Scientist: The target is a bacterial 2,3-diphosphoglycerate-dependent phosphoglycerate mutase, and the binder is a 90-residue minibinder.

The target sequence is: MLLYIIRHGETDWNNIGRLQGSADIPLNENGRQLARITGEALREVPFDLVITSPLQRARETGELVTAPSGKYFGRMIPVLEDDRLREIDWGSWEGLGCRAENFAIPDENFNLFYTDALKYEGSPDGDSVAEVCERTGGFLRELIHKPDYQDKTILISTHGCAMRAMLNPLYADPLDFWQGHVPYNCTVNVVKAENGKARLVSADKIYYDASLCVDNYKAVKPQE

The starting binder is: SEEESFEKRLEAAKKELKEIVKDLRKKLEEIKKGVSKEKIEEFMKLLKKAKRRILKLQRELGNALYPAVEKALRKIKKIIREVMALAKQQ

The two are predicted to dock like this:
């Protein structure tokens, strides 16, 4: 089984630095274009299935990224949704400014999300990072044991925190949750799964010029 | 057998998840009868402790428990929103 795991394309909330979890914000035009560029680069990958977060930015990214492959191989690629692929739910902090210039989050310890994510407990009605790890980890464990999918190539379209949470057990150092940065929009990680075991075989690849998107990690973390 | 032991642990965990939510709902109804900042703060601590217990059970029992865990966490999130609304009225 080959799993291509992608973070959704750019949205306007990515550009203006607002916490984006449960809000169903659509891709912007740049986000669609980055997804199309990524799709063209992956057109020769024989995708059999797309599984997405139910949020439209992730679903549309999954559709755009796999459309060139479907055309190249002359087949329809089914799209399924799974709630476990949703982004971290910010709860009452949804939509609040998270950059230095617009910071509005009412918690002095919010920086734990970027500095020690596994200890981030979230807003009262939001998710902790541990909760995201449990549901995304559960999704991955269930998926790699599906008998019908063992020879399939699958695109998984999800979000920045959800992707890091899902991949966390596969990293050499799982305590480094972010692996140095928040993945850029349309960042692709490839996982090979065989005999109920998964391993990361390609990490944090983009197929476009990085100047075309915002580095969300630098936008919310102080420069050294 | 180990399979029968796992199934017994799984059923016990499903029952515990239902009791956690039931007990939290009862405590919320008691708080509604005499709202105070102190009662809300104590209840928020209990809600966090309940979520941690649920996630521990998920980690121990794996995907077999996930549907019950998702349902319990969703109900707890609703309870949290209700108590946050009470806090705003103070």
């Amino acid at each position: 089984m080959l799993l291509y795991i992608i973070r959704h394309g750019e949205t306007d909330w990515n550009n203006i630095g607002r916490l984006q979890g449960s809000a169903d914000i659509p891709l912007n035009e740049n986000g669609r274009q980055l997804a199309r560029i990524t799709g063209e680069a992956l057109r020769e990958v024989p995708f059999d299935l797309v599984i997405t977060s139910p949020l439209q930015r992730a679903r549309e990214t999954g559709e755009l990224v796999t459309a060139p492959s479907g055309k190249y191989f002359g087949r329809m690629i089914p799209v399924l949704e799974d709630d476990r692929l949703r982004e971290i739910d910010w709860g009452s902090w949804e939509g609040l400014g998270c950059r230095a210039e617009n910071f509005a989050i009412p918690d002095e310890n919010f920086n734990l999300f970027y500095t020690d994510a596994l200890k981030y407990e979230g807003s009262p009605d939001g998710d902790s990072v541990a909760e995201v790890c449990e549901r995304t980890g559960g999704f991955l464990r269930e998926l790699i044991h599906k008998p019908d999918y063992q020879d399939k190539t699958i695109l998984i379209s999800t979000h920045g925190c959800a992707m890091r949470a899902m991949l966390n057990p596969l990293y050499a150092d799982p305590l480094d949750f972010w692996q140095g940065h928040v993945p850029y929009n349309c960042t692709v990680n490839v996982v090979k799964a065989e005999n109920g075991k998964a391993r990361l075989v390609s990490a944090d690849k983009i197929y476009y010029d990085a100047s075309l998107c915002v580095d969300n990690y630098k936008a919310v973390k102080p420069q050294e | 057998s180990e399979e029968e032991s796992f199934e017994k642990r799984l059923e016990a965990a499903k029952k515990e998840l239902k009791e956690i939510v039931k007990d939290l709902r009862k405590k919320l109804e008691e708080i509604k009868k005499g709202v105070s900042k102190e009662k809300i703060e104590e209840f928020m601590k209990l809600l966090k402790k309940a979520k941690r217990r649920i996630l521990k059970l998920q980690r121990e029992l794996g995907n077999a428990l996930y549907p019950a865990v998702e349902k319990a966490l969703r109900k707890i999130k609703k309870i949290i929103r209700e108590v946050m609304a009470l806090a705003k009225q103070q």

What is the site like?

Colleague: It is a largely acidic patch of loops and helices. A target loop carries Glu121, Pro124, Asp125 and Asp127, and the following helix carries Glu131, Glu134 and Gly138, with Arg84, Arg86 and Asp89 nearby. The binder faces it with helices 2 and 3. All the structures and outcomes here are computed predictions, untested by experiment.

Scientist: Call the best design at each point the template. Where does the mutant with binder Asn63 to Arg stand against the start?

Colleague: Behind it in predicted binding. Asn63, on helix 3, rests against target Gly138 and hydrogen bonds to its backbone. With arginine, the binder has no reliable placement, so I can only infer that the long, charged side chain suits this close approach poorly.

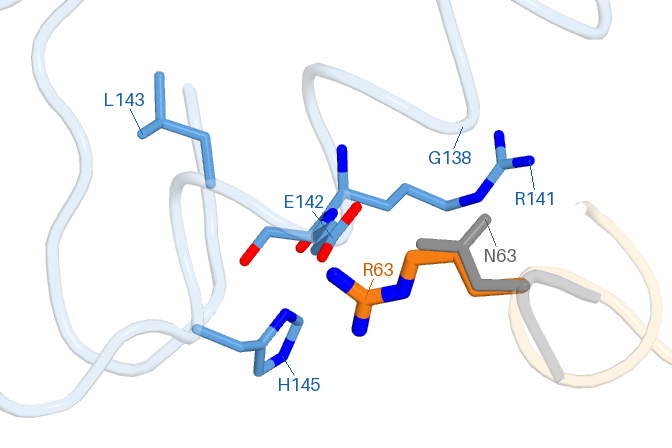
Asn63 to Arg overlaid on the template's pose near target Gly138, Arg141 and Glu142, with the old side chain gray, the new one orange and target residues blue. Here and below, any dashes link polar atoms that lie close in one sampled model; the text counts only contacts that most of the models share.

Scientist: Is Met84 to Gly expected to increase affinity?

Colleague: No, a decrease is expected. Met84 on helix 3 lies against target Asp125, and the mutant's pose is uncertain. Glycine removes that packing surface and may also loosen the helix.

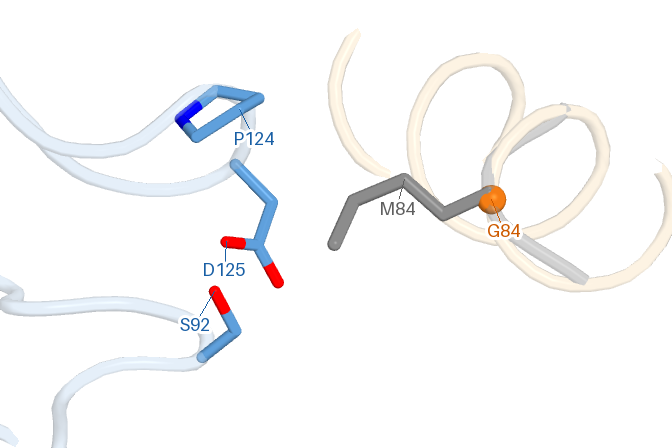
Met84 to Gly on the template's pose, with target Ser92, Pro124 and Asp125.

Scientist: Does Lys51 to Asp make a better binder?

Colleague: No, a poorer one is predicted. Lys51 on helix 2 forms a salt bridge with target Glu131 and a hydrogen bond to the backbone of target Gly126. The mutant has no dependable pose, but aspartate would presumably bring negative charge toward an acid.

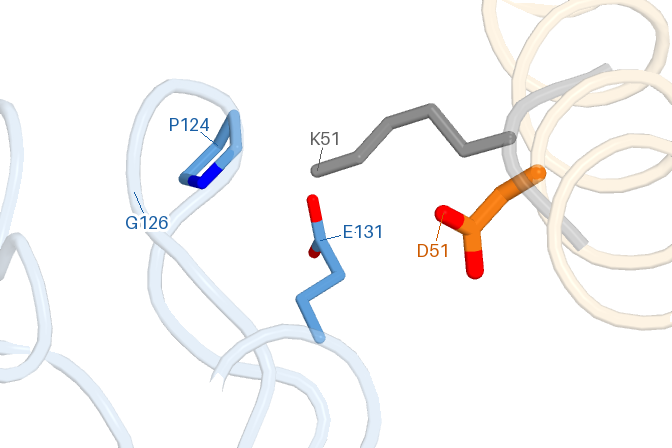
Lys51 to Asp on the template's pose, with target Pro124, Gly126 and Glu131.

Scientist: How does Gln58 to Ser affect the bound state?

Colleague: It is predicted to stabilise it, and this mutant becomes the template. Gln58 on helix 2 simply leans against target Glu134, whereas serine hydrogen bonds to it. The short side chain seems to put its hydroxyl at a useful distance from the acid.

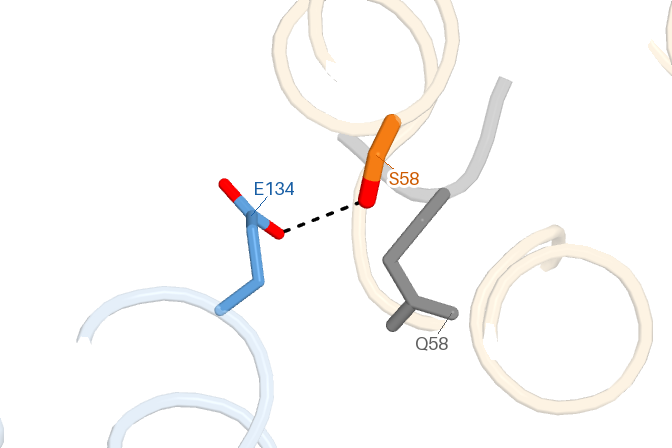
Gln58 to Ser beside target Glu134.

Scientist: Where does Lys77 to Ala stand against that template?

Colleague: Far behind in predicted binding. Lys77 on helix 3 makes a salt bridge with target Asp127. Alanine has neither the charge nor the reach for that, which may be why no convincing complex emerges.

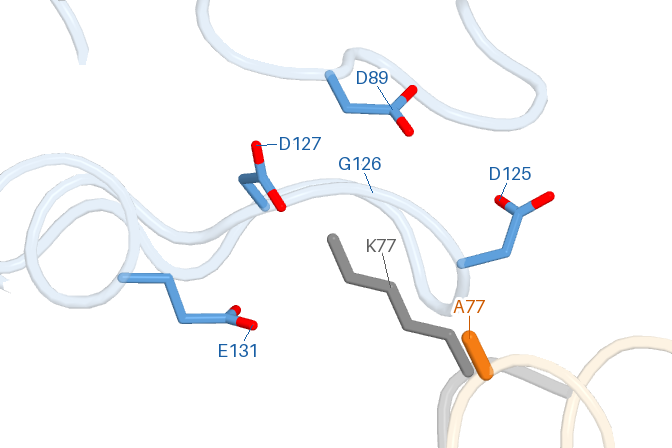
Lys77 to Ala on the template's pose, with target Asp89, Asp125 and Asp127.

Scientist: Should Lys51 to His raise affinity?

Colleague: No, a large decrease is expected. The template's lysine pairs with target Glu131, while the mutant cannot be placed with confidence. Histidine is shorter and mostly neutral, so, like aspartate, it probably cannot stand in for a long, positive side chain.

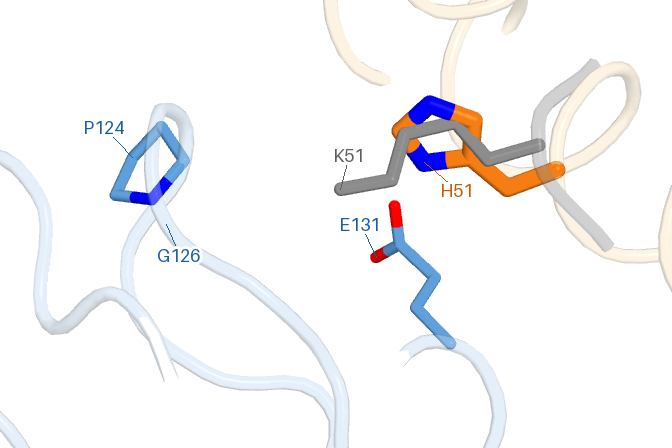
Lys51 to His on the template's pose, with target Pro124, Gly126 and Glu131.

Scientist: Is the mutant combining Leu55 to Arg and Asn63 to Asp a better binder?

Colleague: No, it is predicted to be far poorer. Leu55 on helix 2 sits against target Glu131 and Glu134, and in this template Asn63 touches and hydrogen bonds to target Arg141. Both new charges look complementary on paper, yet the mutant has no trustworthy pose. The contacts don't explain that, and neither edit can be blamed alone.

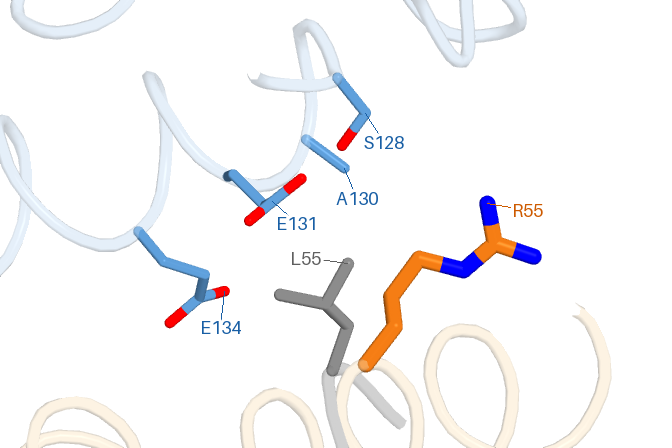
Leu55 to Arg on the template's pose, with target Ala130, Glu131 and Glu134.

Scientist: What do Arg52 to His and Asn63 to Trp together do to the bound state?

Colleague: They are predicted to destabilise it. In the template, Arg52 on helix 2 forms a salt bridge with target Glu121, and Asn63 meets target Arg141. The mutant's placement is unresolved. Either the lost charge or tryptophan's bulk could be responsible.

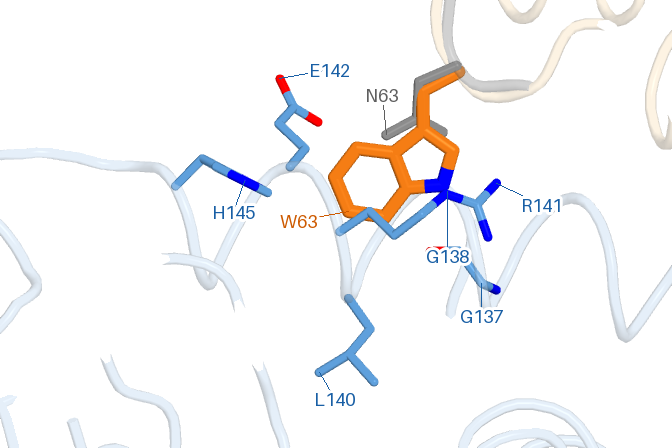
Asn63 to Trp on the template's pose, with target Gly138, Arg141 and Glu142.

Scientist: Where does Asn63 to Gln stand?

Colleague: About level with the template in predicted binding, so Asn63 stays. Glutamine gives up the hydrogen bond to target Arg141 and finds no lasting contact of its own. That suggests the bond is dispensable, and that arginine's trouble here came from its size or charge.

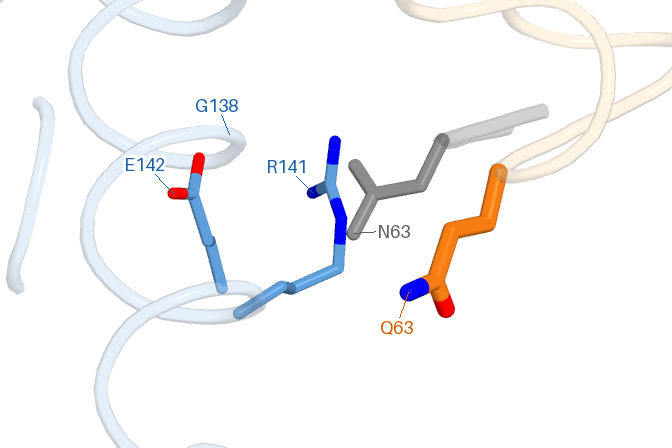
Asn63 to Gln near target Gly138, Arg141 and Glu142.

Scientist: Are Pro67 to Glu and Ile80 to Val together expected to increase affinity?

Colleague: Yes, an increase is expected, and both helix 3 edits join Ser58 in the template. Position 67 makes no persistent target contact either way, and Val80 covers target Pro124 and Asp125 as isoleucine did. Elsewhere, binder Leu47 and Arg59 now touch target Pro124 and Glu134, respectively. Binder Asn63 moves its hydrogen bond from target Arg141 to the Gly138 backbone, and Ser58 loses its bond to target Glu134. Removing a proline may let the helix settle differently, but the edits' effects cannot be separated.

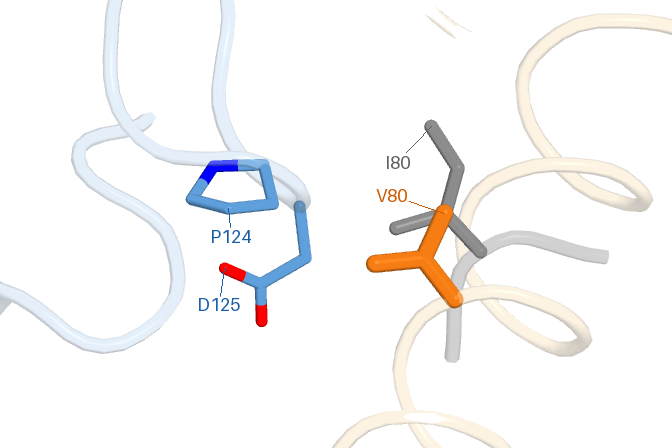
Ile80 to Val beside target Pro124 and Asp125.

Scientist: Does Glu70 to Gln give a better binder?

Colleague: No, it is modelled as a poorer one. Glu70 on helix 3 forms a salt bridge with target Arg86, while glutamine holds no consistent contact. Binder Ser58 regains its hydrogen bond, but Arg59 and Asn63 let go of target Glu134 and Gly138. Since glutamine is nearly the same size as glutamate, the charge probably matters.

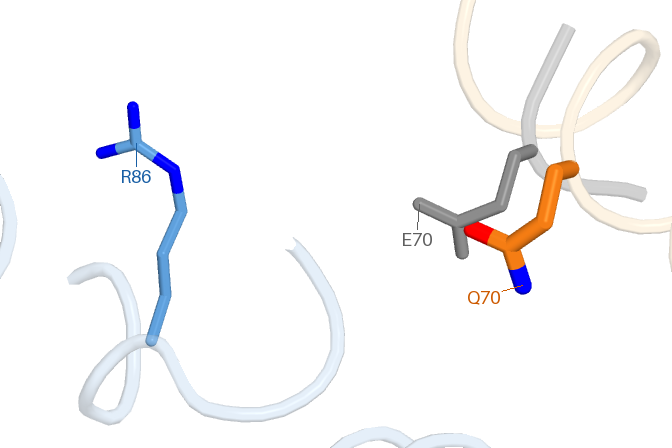
Glu70 to Gln beside target Arg86.

Scientist: How would you describe the bound state with Lys51 to Asn and Lys77 to Tyr?

Colleague: Greatly destabilised, according to the prediction. In the template, Lys51 engages target Gly126 and Glu131, while Lys77 bridges to target Asp89 and Asp127 and lies against Asp125. The mutant has no clear docking position. Removing both positive charges is a likely cause, consistent with the single edits at these positions.

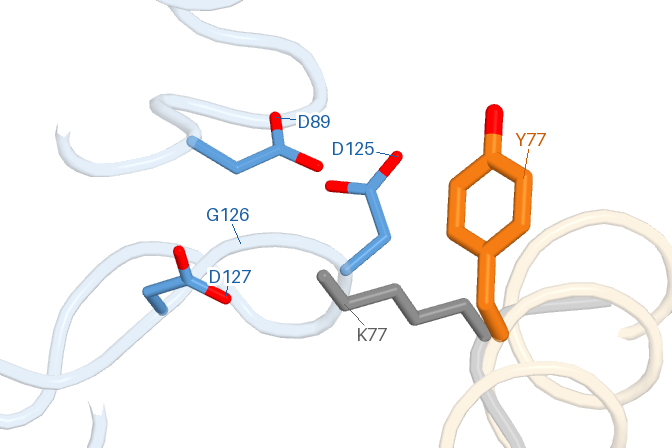
Lys77 to Tyr on the template's pose, with target Asp89, Asp125 and Asp127.

Scientist: Where does Glu70 to Ser with Arg81 to Asn rank?

Colleague: Far behind the template in predicted binding. Glu70 pairs with target Arg86, and Arg81, further along helix 3, rests on target Asp125 and forms a salt bridge with it. Short, neutral replacements cannot keep those charge pairs, which may explain the lack of a reliable pose. Each edit's share is unknown.

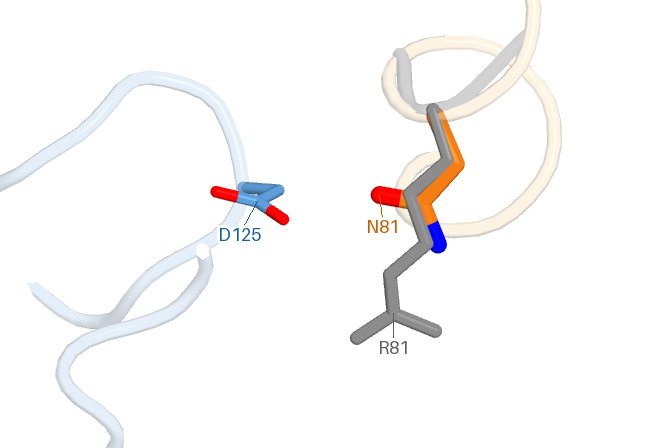
Arg81 to Asn on the template's pose, with target Asp125.

Scientist: Is Leu73 to Lys expected to increase affinity?

Colleague: Yes, a large increase is expected, and Lys73 enters the template. Leucine at this helix 3 position has no regular contact with the target, but lysine forms salt bridges with target Asp127 and Glu131. These apparently outweigh its closeness to the positive target Arg86. Binder Lys51 also trades its bridge with target Glu131 for hydrogen bonds to the backbone of target Ser123 and Pro124. Binder Leu55 and Lys77 lose their packing against target Glu134 and Asp125, respectively.

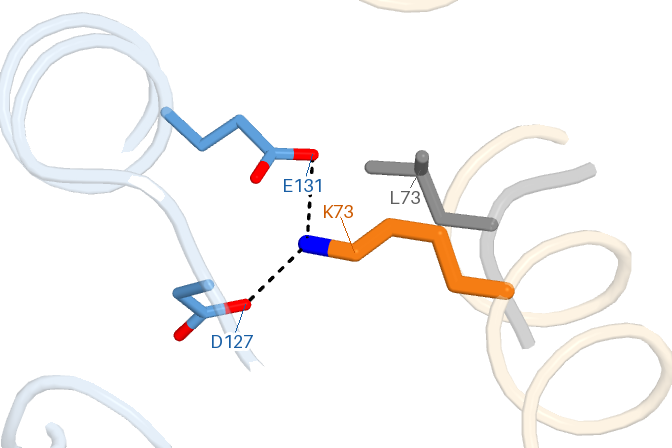
Leu73 to Lys with target Asp127 and Glu131.

Scientist: Is the Lys48 to Arg mutant a better binder?

Colleague: No, they are predicted to be on par, and Lys48 stays. This helix 2 lysine forms a salt bridge with target Glu121, whereas arginine keeps no stable contact. The loss may cost little because binder Arg52 also pairs with that acid.

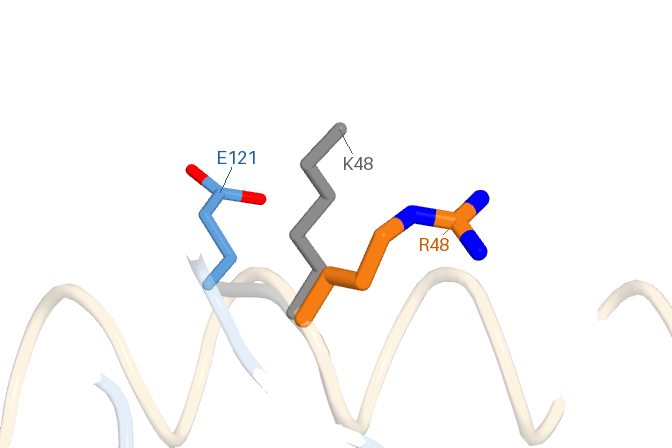
Lys48 to Arg beside target Glu121.

Scientist: What is the impact of Tyr66 to Glu on the bound state?

Colleague: It is strongly destabilised in the prediction. Tyr66 on helix 3 lies against target Arg84 and Arg135 and hydrogen bonds to target Arg86. Glutamate still touches Arg84 and adds a salt bridge to it, but leaves the other arginines. Binder Asn63 also loses a hydrogen bond to target Arg84 and its packing against Gly138. New packing by binder Met44 and Leu55 does not compensate. The broad ring and its hydroxyl seem to suit these arginines better than an opposite charge does.

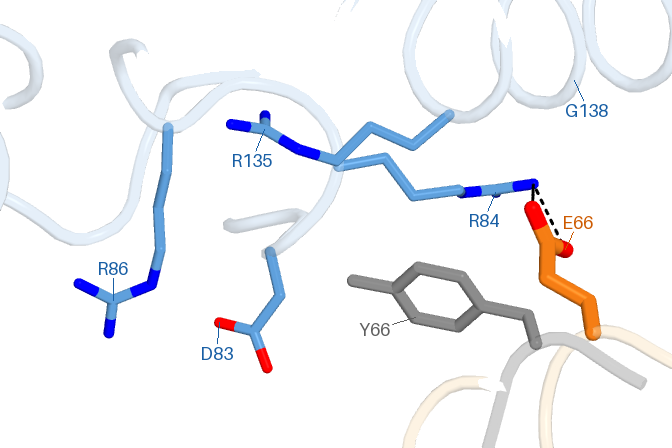
Tyr66 to Glu among target Arg84, Arg86 and Arg135.

Scientist: Where does Arg52 to His stand on its own?

Colleague: About level in predicted binding, so the template keeps Arg52. A hydrogen bond replaces the salt bridge to target Glu121. Binder Lys48 loses its bridge to that acid too, while Lys77 regains contact with target Asp125. This points to tryptophan as the problem when this edit accompanied Asn63 to Trp, although the template has changed since.

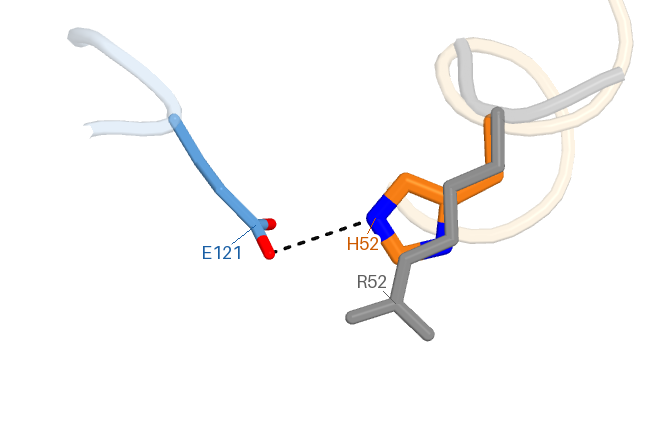
Arg52 to His beside target Glu121.

Scientist: Which design is best overall?

Colleague: The one carrying Gln58 to Ser, Pro67 to Glu, Leu73 to Lys and Ile80 to Val. It is predicted to bind far better than the start, with a confidently modelled interface.

Its sequence is: SEEESFEKRLEAAKKELKEIVKDLRKKLEEIKKGVSKEKIEEFMKLLKKAKRRILKLSRELGNALYEAVEKAKRKIKKIVREVMALAKQQ

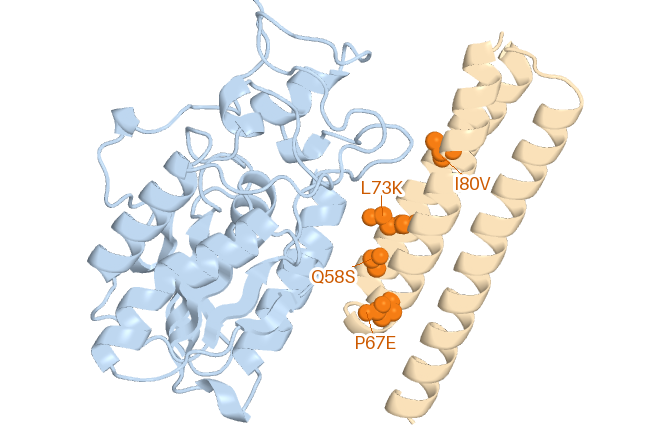
The whole final complex, with the target pale blue, the binder pale orange and side chains that differ from the start as orange spheres.

Scientist: So what does this target want from a binder?

Colleague: The predictions favor long, positive side chains around the acidic loop. Binder Lys51 reaches its backbone, Lys73 pairs with target Asp127 and Glu131, and Lys77 with target Asp89. Binder Arg81 pairs with target Asp125, though its contribution is never isolated. Nonpolar binder residues Leu47, Val80 and Met84 cover target Pro124, and Leu55 rests on the neighbouring target helix. Facing the target's arginines, the predictions favor an aromatic Tyr66 and an acidic Glu70.

They also prefer serine to glutamine at binder position 58, although its hydrogen bond does not persist, and they tolerate Arg48, His52 or Gln63. The edits they suggest avoiding are shorter, neutral or acidic replacements for Lys51, alanine at 77, glycine at 84, neutralising Glu70, trading Tyr66 for an acid, and arginine or probably tryptophan at 63.